# Side-chain replacements in a nanobody against a DUF771 protein

A tryptophan in a loop near the C-terminus marked the site examined on the target, a DUF771 domain-containing protein from Ligilactobacillus. Every statement about binding here rests on prediction, with structures and outcomes computed rather than measured.

Target sequence: MQALKAEVTIQVPENMVLVDKTEYLALKEQPELGKIWTVADMNRELGLRKGLDWLRWFLRRNKAEIKDWCNISDLESGKQRYRIKPSGARKWFEENALKIDWDEPLPK

Starting nanobody: QLQLVESGGGLVQAGGSLRLSCTASGSVRYMGWFRQGPGKEREFVAYIRWSAGRTYYADSVKGRFTISRDNAKNTLYLQMNSLKSEDTAVYYCALIAAEGGYEIVWGKGTRVTVSS

Folding the sequences together gives this model.
Amino acid sequence: MQALKAEVTIQVPENMVLVDKTEYLALKEQPELGKIWTVADMNRELGLRKGLDWLRWFLRRNKAEIKDWCNISDLESGKQRYRIKPSGARKWFEENALKIDWDEPLPK
Amino acid sequence: QLQLVESGGGLVQAGGSLRLSCTASGSVRYMGWFRQGPGKEREFVAYIRWSAGRTYYADSVKGRFTISRDNAKNTLYLQMNSLKSEDTAVYYCALIAAEGGYEIVWGKGTRVTVSS
């Protein structure tokens, strides 16, 4: 088999960069690092389309399961706002989506 | 509005295998299987996040059951291996549509009976 050897220069377009694939995948796995969500942010970003009172009731009902990504224990004073870690919320709802009774009415 | 059709239930000997199918009439976000044994409440078996292909299993079926999808046929499968008498149940397909809010659509169920 004959082979030709050549030196070539491949330019990266000005609007693009070369990155290591492993680094790229690591960055994509943390797309919302440092962000904190309110309940409204979570509702919008996950596409839940629920009433905010329903979601607050739902989160309180599931305290033990969500404490790793929601400040639910700090809310008992009534002085704190919901602070939700995006990655934890995404993972939890993805893992539990079919196990939730989405049609359960808010208690009166 | 979305509909689903289950099939594949039947009688099988302990240690045997069976494959359940569920076909949806439109685009889905999540799709999965639940079961209800005699005198028991309905329990989670497995489901898949349709677009990503991520799977989730109940501890009682891990290693024995495999959930999978066929995008072209819009069909969910549950391969059940090493079946035990306690797997006897009505198996229900369930889905959440790709569009709209989170509302679960349930199938009518398909019966699986595991005999000794």

Residues were numbered sequentially along each chain, not by an antibody convention. Each step was compared with its parent, the best design up to that point.

## Y30I/R49N

Y30I/R49N left predicted binding essentially unchanged, and the starting design remained the parent. Neither nanobody could be placed reliably on the target, so contacts offered no explanation.

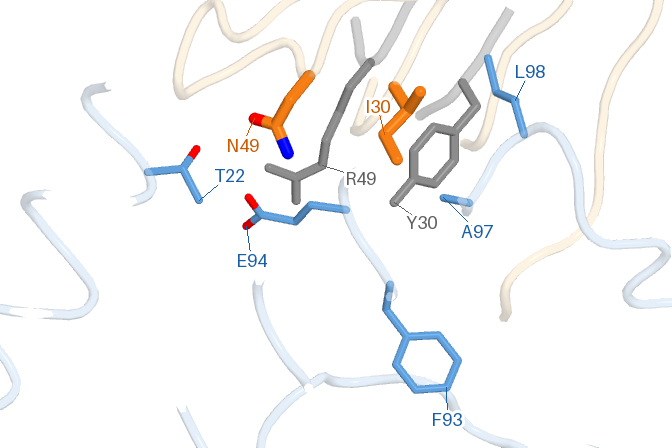
Y30I/R49N, with old side chains in gray, new ones in orange, and target residues including Glu94, Ala97 and Leu98 in blue. Each close-up shows one of several predicted models, with close polar atoms joined by dashes; only those that persist from model to model count as bonds in the text.

## L95F

L95F made no appreciable predicted difference and was not kept. With either leucine or the larger phenylalanine, the binder's position stayed uncertain.

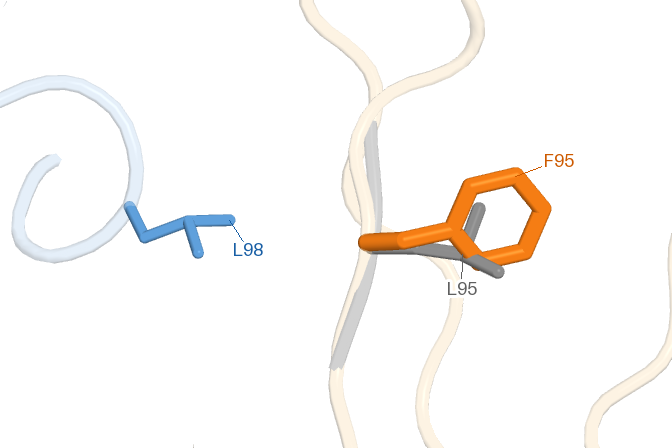
L95F with target Leu98.

## E103H

E103H gave a better predicted binder, which became the parent. The complex now had a defined arrangement, in which binder His103 hydrogen-bonded to target Asp103. Exchanging a negative side chain for a hydrogen-bond donor probably relieved repulsion from this acidic loop residue.

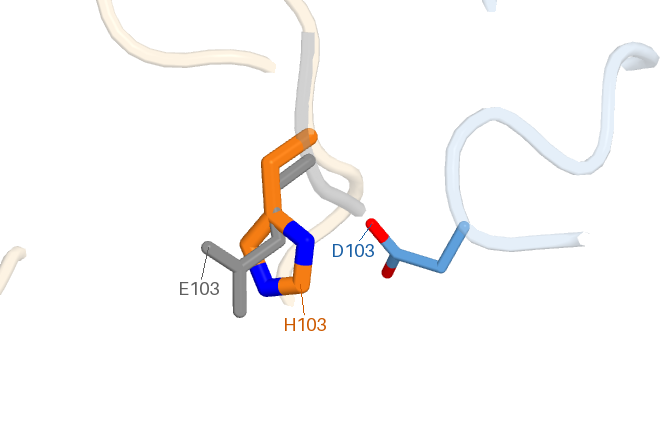
E103H with target Asp103.

## A94L/Y102V

A94L/Y102V caused a large predicted loss and was discarded. In the parent, Ala94 had grazed target Leu98, while Tyr102 lay against target Gly47, Leu48 and Trp102. The variant had no dependable placement. Crowding by leucine or removal of the aromatic ring could each have been responsible.

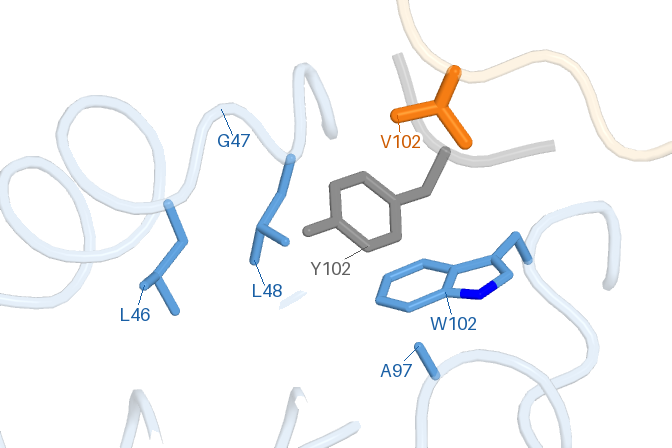
Y102V laid onto the parent's pose, with target Gly47, Leu48 and Trp102.

## G101E

With G101E, the modelled interaction held about level, and glycine was retained. Binder Gly101 had only brushed target Gly47, Leu48 and Arg49. Glutamate rested against that arginine and formed a salt bridge with target Lys50, but the cost of desolvating and ordering it may have offset these contacts.

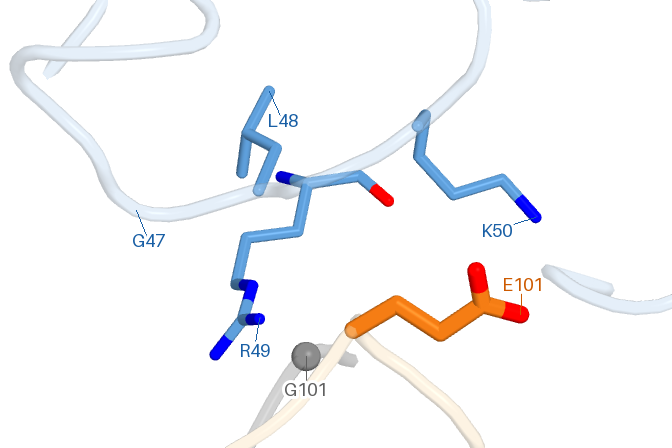
G101E beside target Gly47, Leu48, Arg49 and Lys50.

## Y47F/R49Y

Y47F/R49Y brought a predicted gain, and both replacements were carried forward. Binder Phe47 kept the tyrosine's packing against target Glu95 and Leu98 but gave up hydrogen bonds to the backbone of Glu94, Glu95 and Asn96. Binder Tyr49 still lay against target Glu94, without arginine's salt bridge. These lost polar contacts did not explain the gain, and neither replacement could be credited alone.

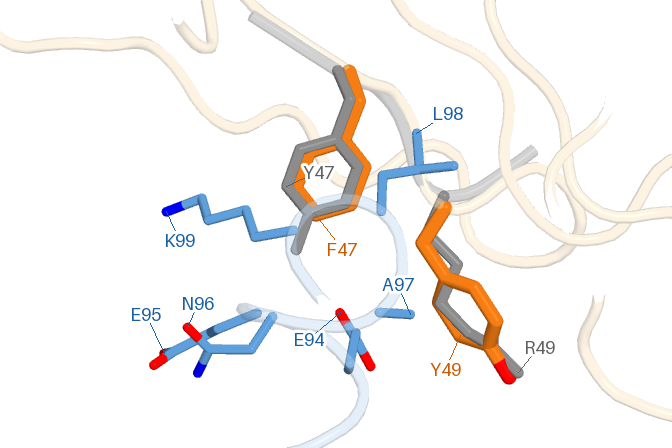
Y47F/R49Y with the target helix from Glu94 to Lys99.

## Y49L

The modelled interaction became much weaker with Y49L, so tyrosine stayed. Leucine still touched target Glu94, but elsewhere binder Tyr102 lost its hydrogen bond to the backbone of target Leu46. A side chain with longer reach may have seated the nanobody more favorably against the helix.

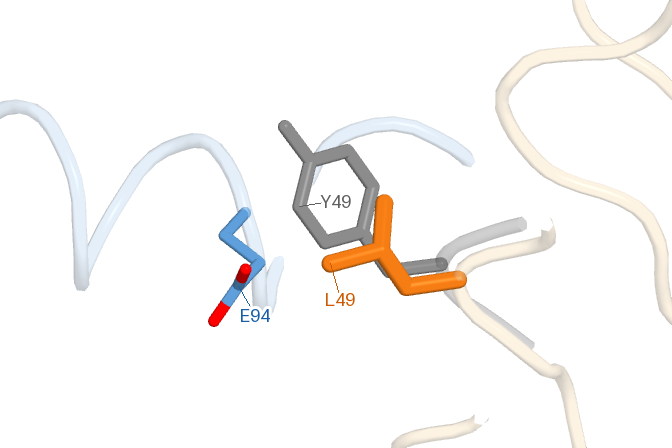
Y49L with target Glu94.

## Y30K

Y30K produced a far poorer predicted binder and was dropped. Binder Tyr30 had covered target Glu94, Ala97 and Leu98, whereas the lysine variant could not be positioned with confidence. Despite the nearby glutamate, this partly nonpolar helix face seemed to suit a ring better than a flexible, charged chain.

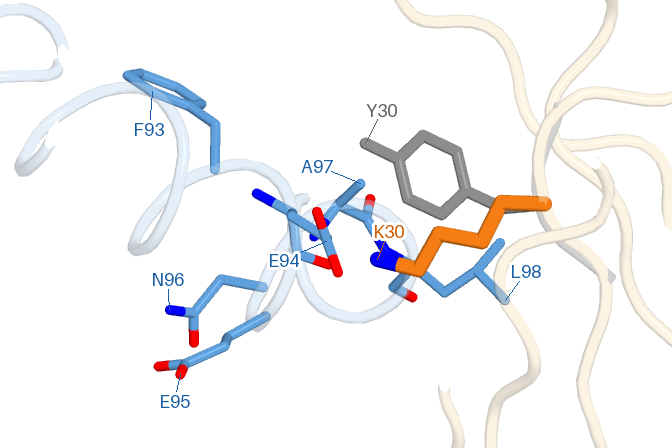
Y30K superimposed on the parent's pose, with target Phe93 to Leu98.

## Y56L

Y56L led to a large predicted loss and was rejected. Binder Tyr56 had contacted target Glu94 and Glu95 and hydrogen-bonded to the former; leucine reached only Glu95. New packing between binder Tyr49 and target Glu95 did not compensate, suggesting that the ring and hydroxyl were valuable for engaging Glu94.

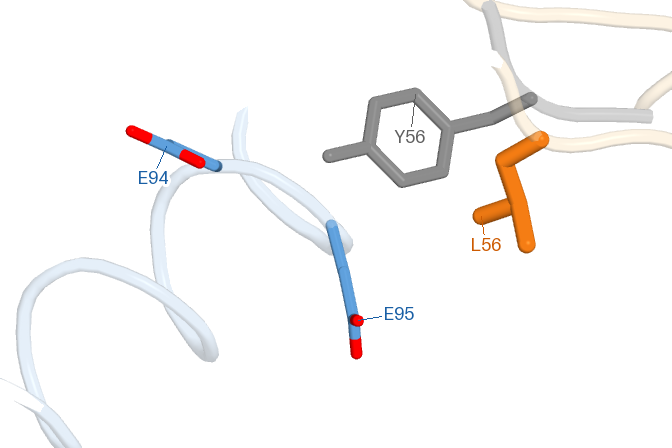
Y56L beside target Glu94 and Glu95.

## G32L

G32L sharply weakened the modelled interaction, leaving the parent in place. Binder Gly32 had sat just within reach of target Leu98, and with leucine no reliable arrangement emerged. The absence of a side chain probably left room for the target's leucine.

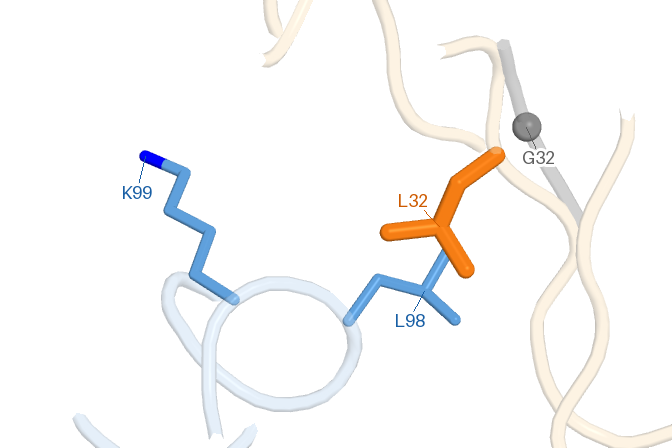
G32L laid onto the parent's pose, with target Leu98 and Lys99.

## Y102V/I104L

The Y102V/I104L variant was a much poorer predicted binder and was set aside. Binder Tyr102 had contacted target Gly47, Leu48, Ala97 and Trp102 and hydrogen-bonded to the Leu46 backbone. Binder Ile104 had rested on target Leu98 and Trp102. Placement became uncertain, as in the earlier pair containing Y102V, which cast suspicion on valine without isolating its effect.

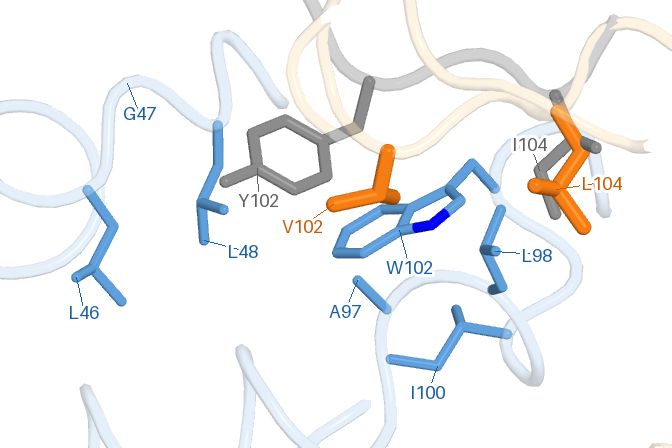
Y102V/I104L overlaid on the parent's pose, with target residues including Leu46, Leu48, Leu98 and Trp102.

## Y102L

Y102L alone caused a large predicted loss and was not retained. Leucine preserved packing with target Leu48 and Trp102, but lost Gly47, Ala97 and the hydrogen bond to the Leu46 backbone. Hydrophobicity apparently could not substitute for tyrosine's reach and polar group.

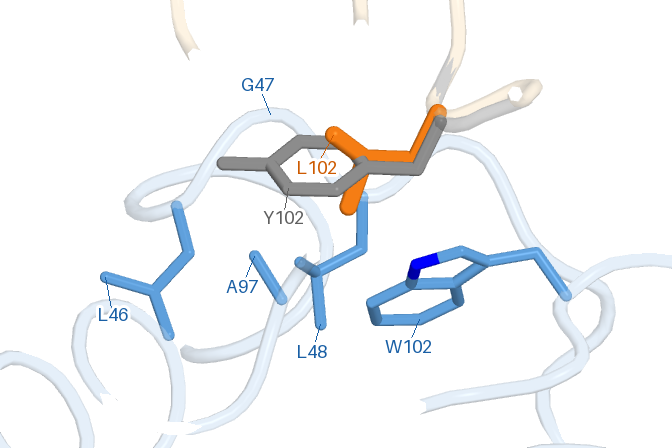
Y102L with target Leu46, Gly47, Leu48, Ala97 and Trp102.

## I96L

After I96L the modelled interaction was far weaker, and isoleucine was kept. The side chain's contacts shifted from target Ala97 and Leu98 to Trp102, and binder Tyr102 also lost touch with Ala97. Because leucine and isoleucine are isomers, the position of the branch probably governed the fit against the helix.

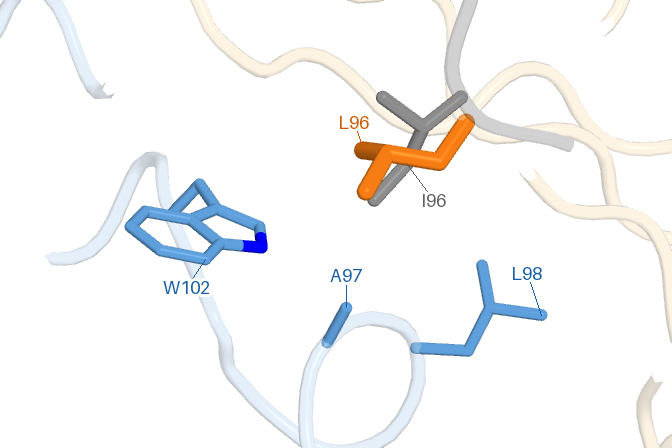
I96L among target Ala97, Leu98 and Trp102.

## I104T

I104T yielded a better predicted binder and was carried forward. Where isoleucine had pressed against target Leu98 and Trp102, threonine only skimmed these residues, Ile100 and Asp103. Binder His103 gained packing against target Asp103, while binder Tyr102 lost its hydrogen bond to target Leu46 and its contact with Ala97. The smaller, polar side chain may have let the binder loop settle differently, although this mixed exchange did not clearly explain the gain.

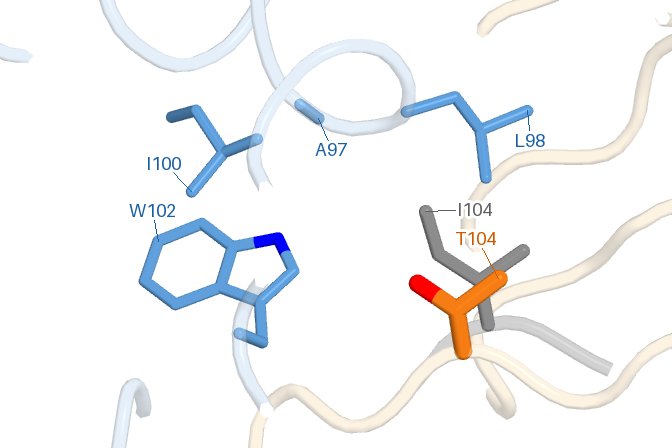
I104T with target Ala97, Leu98, Ile100 and Trp102.

## I96D/G101W

A large predicted loss followed I96D/G101W, and neither replacement was kept. Binder Ile96 had lain on target Ala97 and Leu98, and binder Gly101 had lightly met the target loop from Gly47 to Arg49. The variant lacked a trustworthy placement. A charge against nonpolar residues, a bulky ring beside the loop, or both could have accounted for this.

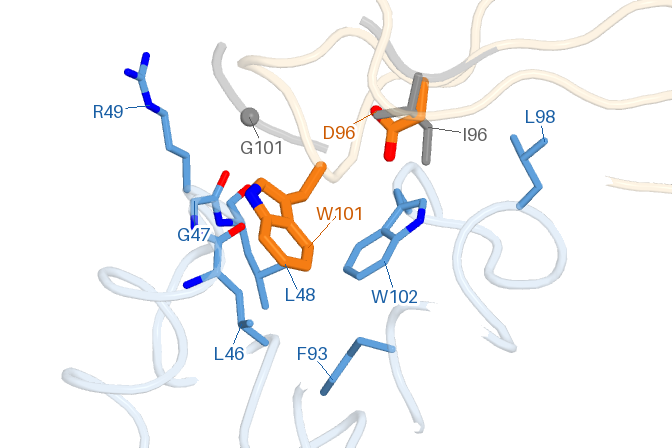
I96D/G101W laid onto the parent's pose, with target residues including Gly47, Arg49, Leu98 and Trp102.

## R29E/G100L

R29E/G100L weakened the modelled interaction and was discarded. Binder Arg29 had grazed target Leu46 and Gly47, whereas glutamate made no consistent contact. Binder Leu100 kept glycine's faint contact with target Arg49 but not with Gly47. Elsewhere, binder Ala94 gained packing on target Leu98, and the backbone of binder Glu99 hydrogen-bonded to target Arg49. Binder Tyr30, however, parted from target Leu98, which may have outweighed those additions.

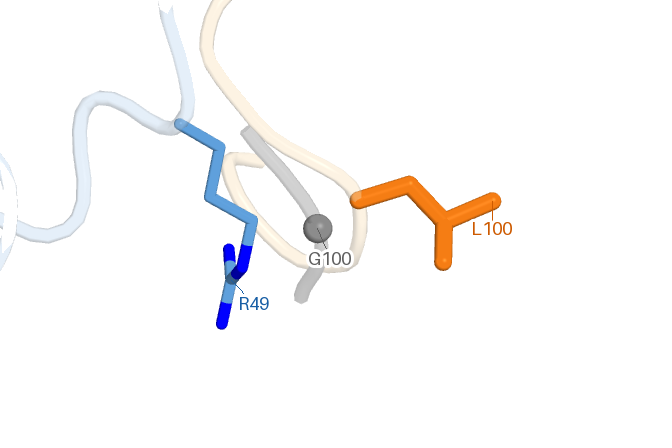
G100L with target Arg49.

## Y102T

Y102T gave a poorer predicted binder, so tyrosine remained. Threonine still touched target Trp102 and hydrogen-bonded to the Leu48 backbone, but lacked the ring's packing against Gly47 and Leu48. Binder Ile96 also lost target Ala97. Binder Arg29 gained a hydrogen bond to the target Gly47 backbone but approached the like-charged target Arg49, to which the binder Gly100 backbone now bonded. The new polar contacts apparently did not repay the lost packing.

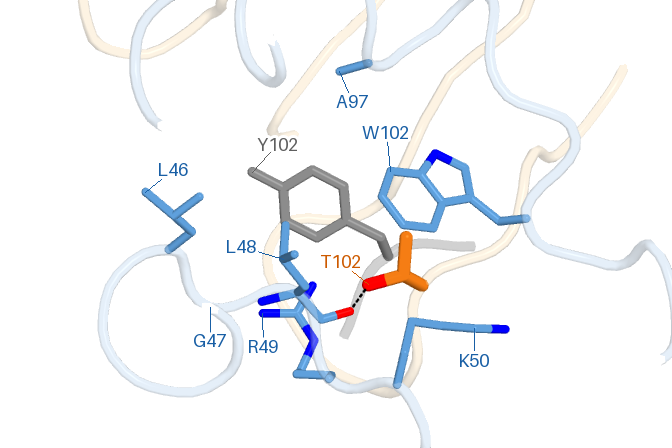
Y102T with target Leu46 to Lys50, Ala97 and Trp102.

## The resulting design and the target's preferences

The best design combined Y47F/R49Y/E103H/I104T. It was a far better predicted binder than the start, with an interface modelled at moderate confidence.

Final nanobody: QLQLVESGGGLVQAGGSLRLSCTASGSVRYMGWFRQGPGKEREFVAFIYWSAGRTYYADSVKGRFTISRDNAKNTLYLQMNSLKSEDTAVYYCALIAAEGGYHTVWGKGTRVTVSS

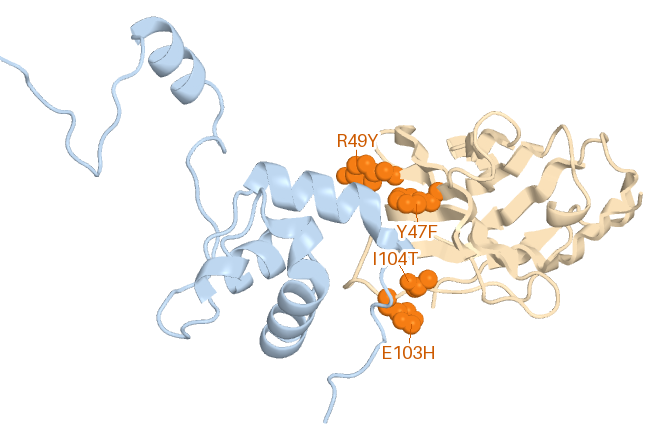
The final complex, with the target in pale blue, the binder in pale orange, and side chains differing from the start as orange spheres.

The predictions favored a close nonpolar fit around target Leu98, supplied by binder Tyr30, Phe34, Phe47 and the β-branched Ile96, with binder Phe44 against target Lys99. Target Glu94 was met by packing from binder Tyr49, a hydrogen bond from Tyr56 and a salt bridge from Arg54. Binder Phe34, Phe44 and Arg54 were never varied, so their roles rested on contacts alone.

At the target's loops, the preferred binder residues were tyrosine at 102, spanning target Gly47, Leu48 and Trp102 and bonding backbone to backbone with Leu48; histidine rather than glutamate at 103, facing target Asp103; and the small, polar threonine at 104. The predictions argued against bulk at binder position 32, lysine at 30, smaller side chains in place of the tyrosines at 49, 56 and 102, and even the conservative change to leucine at 96.